# Tuning a helical minibinder against a GINS subunit domain

An arginine stood out on the target, a GINS subunit domain-containing protein, holding its positive charge beside a stretch of hydrophobic helical surface. A 64-residue minibinder with three helices was modelled against this site.

Target sequence: MSAGRDFINQVIMEIENSILKPLEDIESSAEGILENLSESMNIEKPKVIATVNPTNECIEYVDKNQQCQVITGKYFPEESIILINYRIDMNTLLHLFAHHVHAVEMGKAKYVRVRRLEELRLPWELRPTEIVAMYRTAQLVRMLQPRAWRIYNEEIKPRIKEIDEKFNSVRFTVNYIERQVEHILSSRRSIQ

Starting binder: SKEEKKIKKLVRVLNILIYIVFNDLQEKGLVSKELYKEYKKIKKSNNPEKKIEFIEKLIEIKKK

Modelled complex:
Amino acid sequence: MSAGRDFINQVIMEIENSILKPLEDIESSAEGILENLSESMNIEKPKVIATVNPTNECIEYVDKNQQCQVITGKYFPEESIILINYRIDMNTLLHLFAHHVHAVEMGKAKYVRVRRLEELRLPWELRPTEIVAMYRTAQLVRMLQPRAWRIYNEEIKPRIKEIDEKFNSVRFTVNYIERQVEHILSSRRSIQ
Amino acid sequence: SKEEKKIKKLVRVLNILIYIVFNDLQEKGLVSKELYKEYKKIKKSNNPEKKIEFIEKLIEIKKK
């Protein structure tokens, strides 16, 4: 086992406790927001997965300034999964849920085929499923109960702040431990 | 299963670590087209050992 592996193992525990646990709380809170809407519309509730990584939609965008920085969410109709960046915006969450509602209404197999054709043929702003999602989002915003906004403001936003603060701590730890491992390895070669 | 849950949790933690280290390299302009392709491939992997090996590679690139 290399000294690099020992360093990685040390950081794993910090990330689990400081970042992953708040991410899981965000997922549960976001699902709580969508639960009332799903029940009122008599549809299955989608699963929410919160990420720190950019979504796949950002990967295909080519920025003249070297890389894509767009952080968006993505809806996976076959799995009923909303994948969203942990810095959740309510409008983005409801937009992805609007896609879920449309997929349930149309039938998921048909929805997948329609989305694929739209992606091949149309720029994003002209895709009928995006236009429907836009109109549905406004409707969903008006359907939100005060409890949904309490969950967002009291549970999600504090966890976003917690994760933001912990990222800097983890980045510092990674850089500090890396330098210490290098010094230890140089010393061990001399002693052996 | 309990073991499956432990592996999934480790994979999520490793993905977070990969993102932190990879993003630092991107900010420094140290990410080649080939490294970006490898990053996309590793994101899809459920193999913790491959992810750890990728992290080690990123750390070595960072040293240069």

That arginine, target R171, initially formed salt bridges with binder D24 and E27. Each candidate below mutated the incumbent, the best binder so far. All structures and outcomes came from computation, and none was measured in an experiment.

## 1. Y36→D

Y36→D, in the binder's second helix, left predicted binding about the same. The tyrosine had rested against target I59, whereas aspartate found no lasting partner. That contact appeared dispensable, and the starting design remained the incumbent.

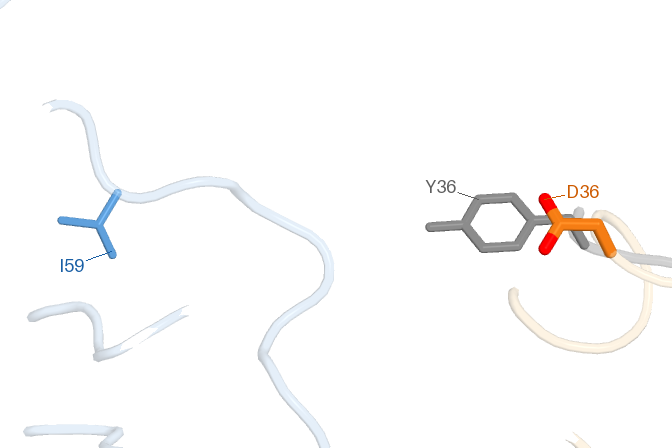
Y36→D beside target I59, with the old side chain gray, the new one orange and the target blue. Each close-up shows one of several predicted models, with close polar atoms joined by dashes; the text counts only contacts that most of the models share.

## 2. L17→K

L17→K, in the first helix, was predicted to weaken binding greatly. Leucine had nestled against target V11 and I15, and the candidate could not be placed reliably. Burying a charge among these nonpolar side chains was probably too costly.

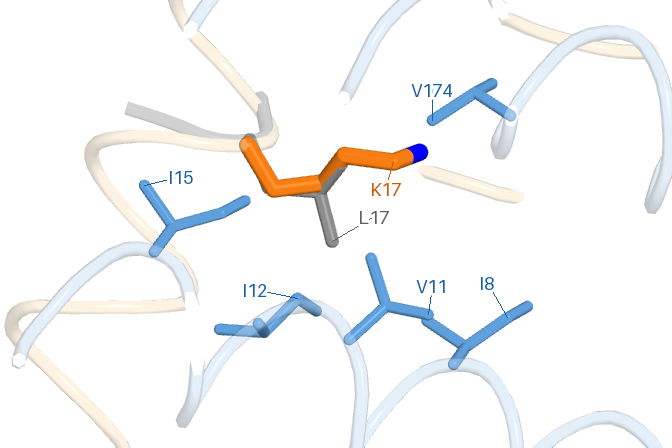
L17→K among target I8, V11, I12, I15 and V174.

## 3. I16→W and Q26→M

Combining I16→W and Q26→M in the first helix gave a far poorer predicted binder. Binder I16 had fitted against target I15, I19 and V52, while Q26 had no stable contact. No dependable binding arrangement emerged. Crowding by tryptophan seemed likely, although neither mutation was tested alone.

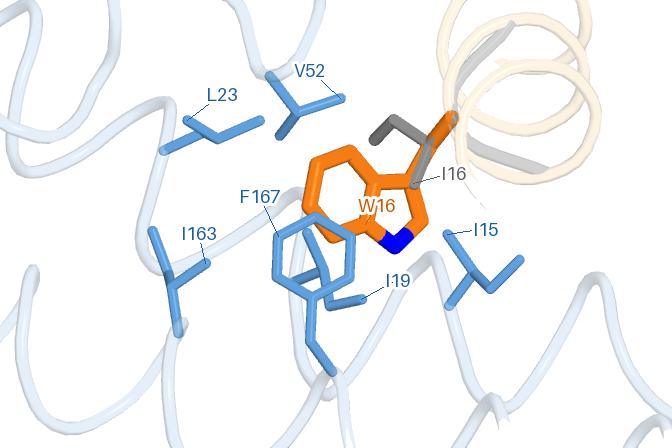
I16→W, laid onto the incumbent's pose, near target I15, I19 and V52.

## 4. Y19→E and K43→L

Predicted binding was weaker with Y19→E and K43→L. Binder Y19 had covered target V52, N53 and P54; glutamate kept the first two and hydrogen-bonded to N53, but lost P54. In the second helix, leucine gave up K43's glancing contacts. Losing the aromatic surface may have mattered, but the two effects could not be separated.

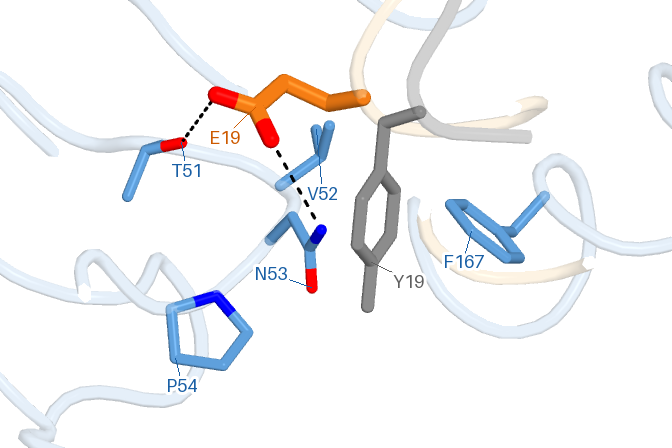
Y19→E beside target V52, N53 and P54.

## 5. Y36→L

Y36→L was expected neither to help nor to hurt. Like aspartate, leucine lost the contact with target I59. Similar outcomes for charged and nonpolar replacements suggested that this position contributed little, and the mutation was not kept.

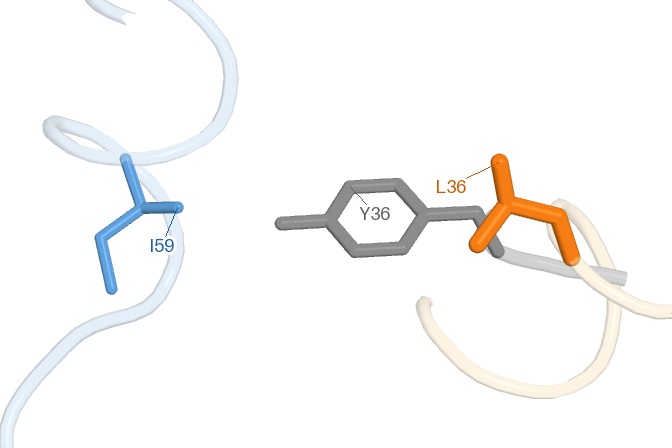
Y36→L near target I59.

## 6. I20→V

Shortening a first-helix side chain with I20→V was predicted to weaken binding. Isoleucine had touched target F167 and V170, while valine touched F167 and R171. The extra carbon probably allowed a better hydrophobic fit against V170.

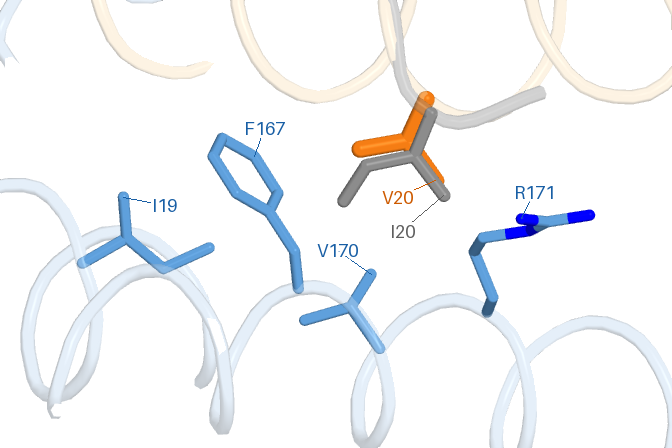
I20→V with target I19, F167, V170 and R171.

## 7. L14→V

With L14→V, predicted binding was essentially unchanged, and the incumbent stayed. Both side chains met target I12, so the smaller one apparently sufficed. Elsewhere, gains and losses may have balanced: binder I52 reached target I12, for example, as binder L10 left it.

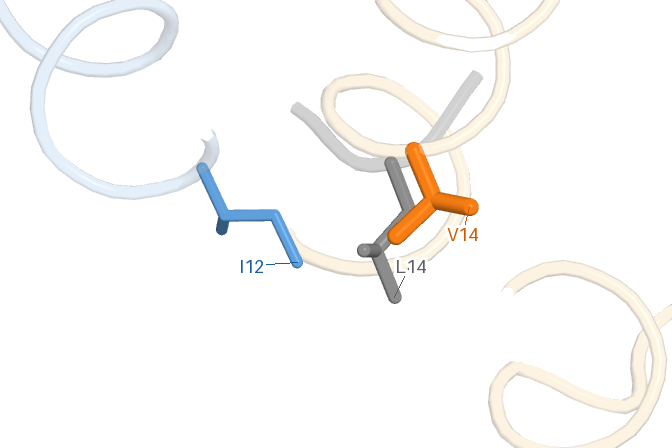
L14→V against target I12.

## 8. L17→I and K43→M

The candidate carrying L17→I and K43→M was a poorer predicted binder. Isoleucine retained target I15 but lost V11, and methionine only grazed target N56. The binder shifted, losing salt bridges to target R171 and R5. Branching near the backbone at position 17 may have spoiled the fit, though the pairing left the cause uncertain.

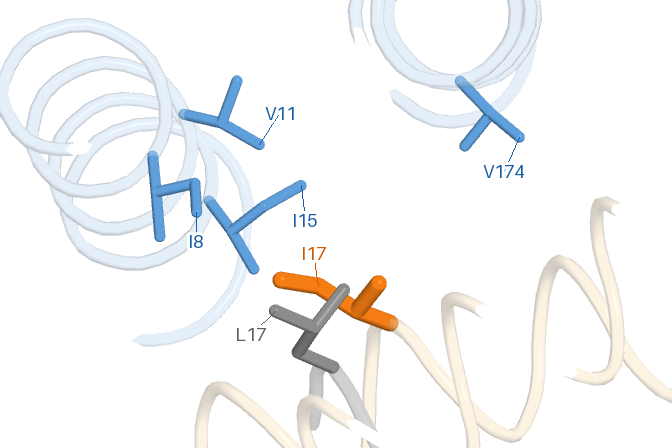
L17→I among target I8, V11, I15 and V174.

## 9. I16→F

I16→F was expected to hurt badly. Isoleucine's packing against target I15, I19 and V52 gave way to a complex that could not be modelled with confidence. This single mutation supported the inference that the space was too tight for an aromatic ring.

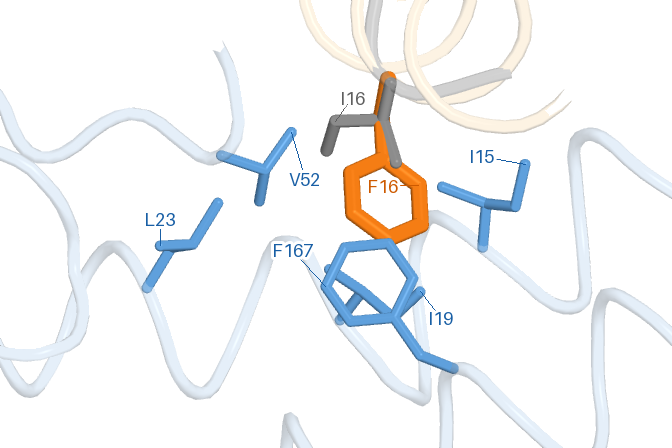
I16→F, superimposed on the incumbent's pose, near target I15, I19 and V52.

## 10. K40→R

K40→R, in the second helix, made no appreciable difference to predicted binding. Neither side chain engaged the target consistently, so exchanging positive groups presumably offered little. The starting design was still the incumbent.

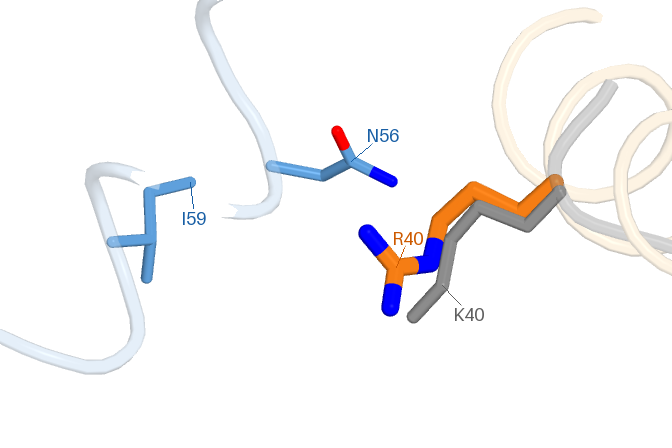
K40→R near target N56 and I59.

## 11. K9→R

K9→R, in the first helix, was predicted to strengthen binding, and the candidate became the incumbent. Lysine had lain against target E16 and L20. Arginine kept the L20 contact and formed salt bridges with target E16 and E24, probably because its broad guanidinium group could span both carboxylates.

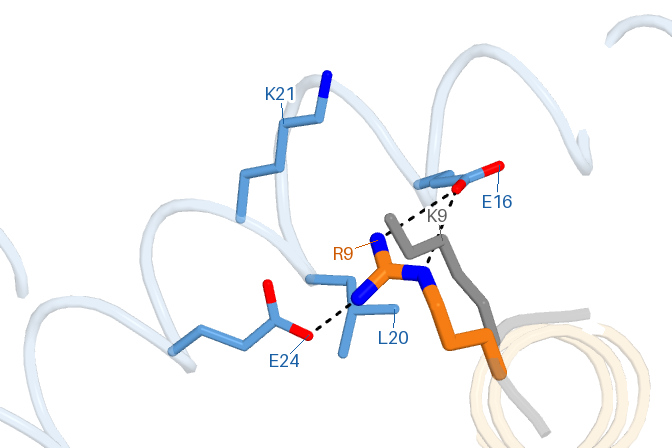
K9→R with target E16, L20, K21 and E24.

## 12. R12→I

Predicted binding was far weaker after R12→I. Binder R12 had leaned on target L20, paired with target E27 and hydrogen-bonded to the backbone of target A50. Isoleucine merely brushed L20. The position appeared to need both reach and a polar, charged tip.

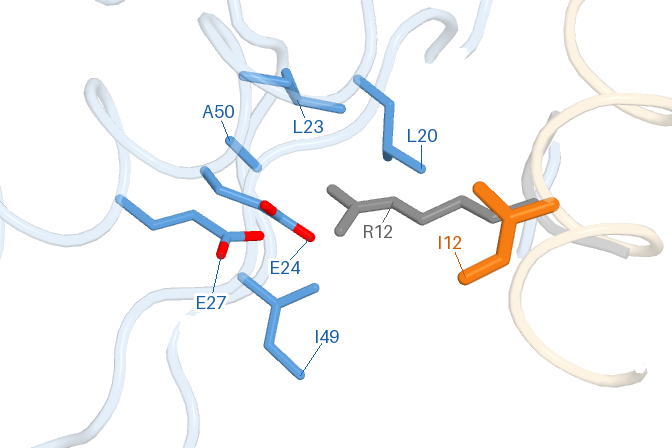
R12→I near target L20, E27 and A50.

## 13. D24→M and K43→L

Together, D24→M and K43→L made a better predicted binder, and both were carried forward. In the incumbent, D24 no longer held a steady contact; methionine settled against target R171 and V174. Leucine surrendered the hydrogen bond that K43 now made to target N56, and only skimmed target N53 and I59. New packing at position 24 was a plausible explanation, but neither mutation was isolated.

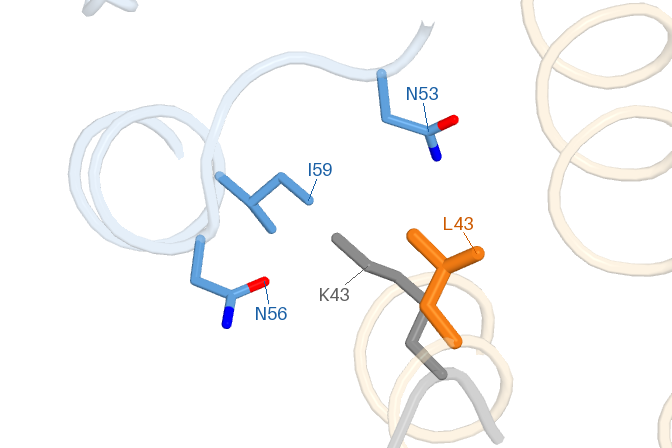
K43→L near target N53, N56 and I59.

## 14. I16→V

I16→V was expected to hurt. Valine reached the same target residues, I15, I19 and V52, so the contacts alone did not explain the result. Considered alongside the aromatic replacements, it suggested a space that valine underfilled and rings overfilled.

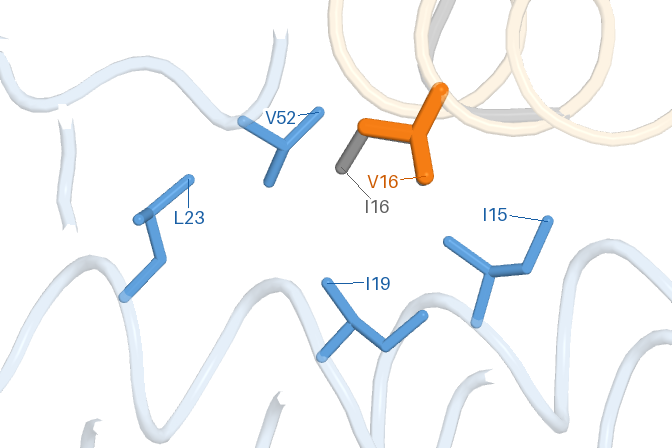
I16→V among target I15, I19, L23 and V52.

## 15. Y19→N

Y19→N yielded a poorer predicted binder. Tyrosine had spread across the target loop at V52, N53 and P54, whereas asparagine scarcely reached the first two. Consistent with the earlier glutamate candidate, a smaller polar group seemed unable to replace the ring's broad surface.

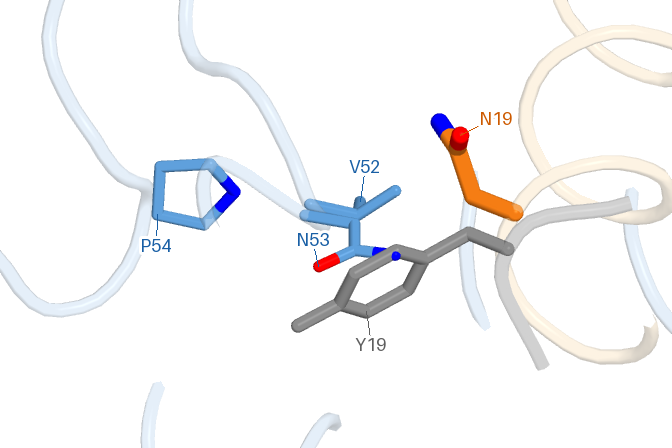
Y19→N beside target V52, N53 and P54.

## 16. M24→V

Predicted binding grew stronger with M24→V, which entered the incumbent. Valine kept methionine's contact with target R171 and exchanged V174 for N175. Binder Y19, I20 and I59 also gained contacts with target F167, R171 and I8, respectively. The compact side chain may have let the helices seat more closely, despite two hydrogen bonds lost elsewhere.

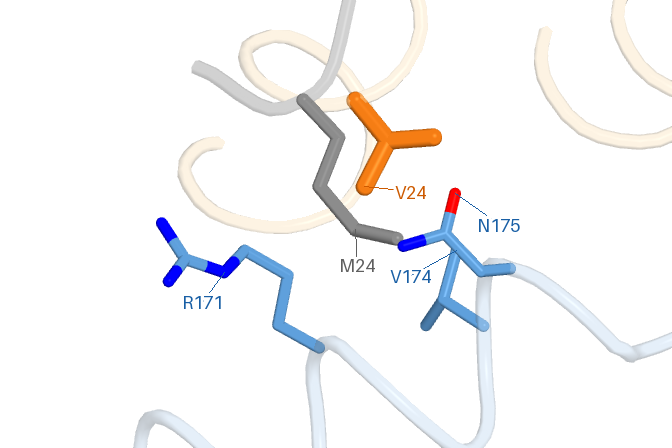
M24→V with target R171, V174 and N175.

## 17. I59→A

I59→A, in the binder's third helix, was predicted to weaken binding severely. Isoleucine had bridged target F7, I8 and I177, while alanine made only faint contact with target E178. Binder V24 and K62 also lost hold of target N175, suggesting that this hydrophobic anchor supported other contacts.

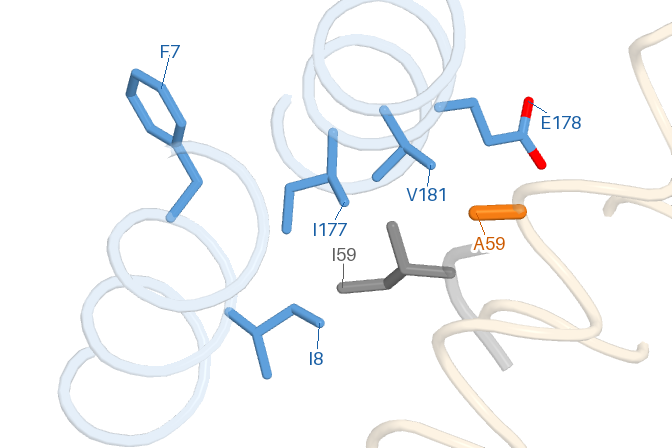
Binder I59→A near target F7, I8, I177 and E178.

## The final design and the target's preferences

Candidate 16 was the best overall, a far better predicted binder than the start, with a confidently modelled interface. It carried K9→R, K43→L and, by way of methionine, D24→V.

Final binder: SKEEKKIKRLVRVLNILIYIVFNVLQEKGLVSKELYKEYKKILKSNNPEKKIEFIEKLIEIKKK

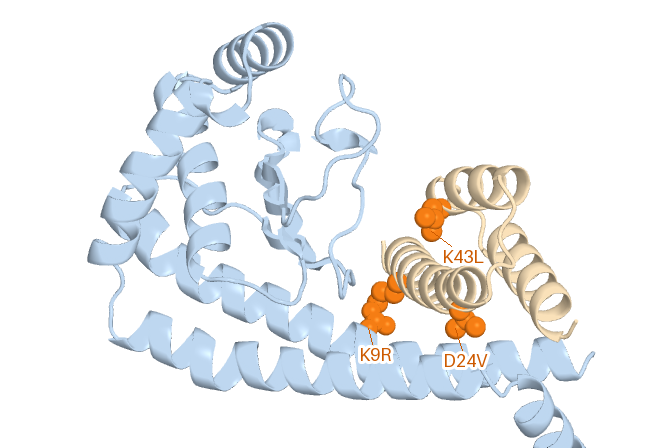
The final complex, with the target pale blue, the binder pale orange and side chains that differ from the start as orange spheres.

The predictions favored a closely fitted hydrophobic face on the binder's first helix: isoleucine at 16 and 20, leucine at 17 and tyrosine at 19. At position 24, they preferred compact valine against target R171 and N175. On the third helix, binder I59 appeared to need its bulk to reach target F7, I8 and I177.

Around that core, they favored arginine at binder positions 9 and 12, facing target E16, E24 and E27. Positions 14, 36 and 40 tolerated the replacements tried. The changes to avoid, as modelled, were a charge at 17, aromatic rings at 16, smaller side chains at 16, 19, 20 or 59, and loss of the long, charged side chain at 12.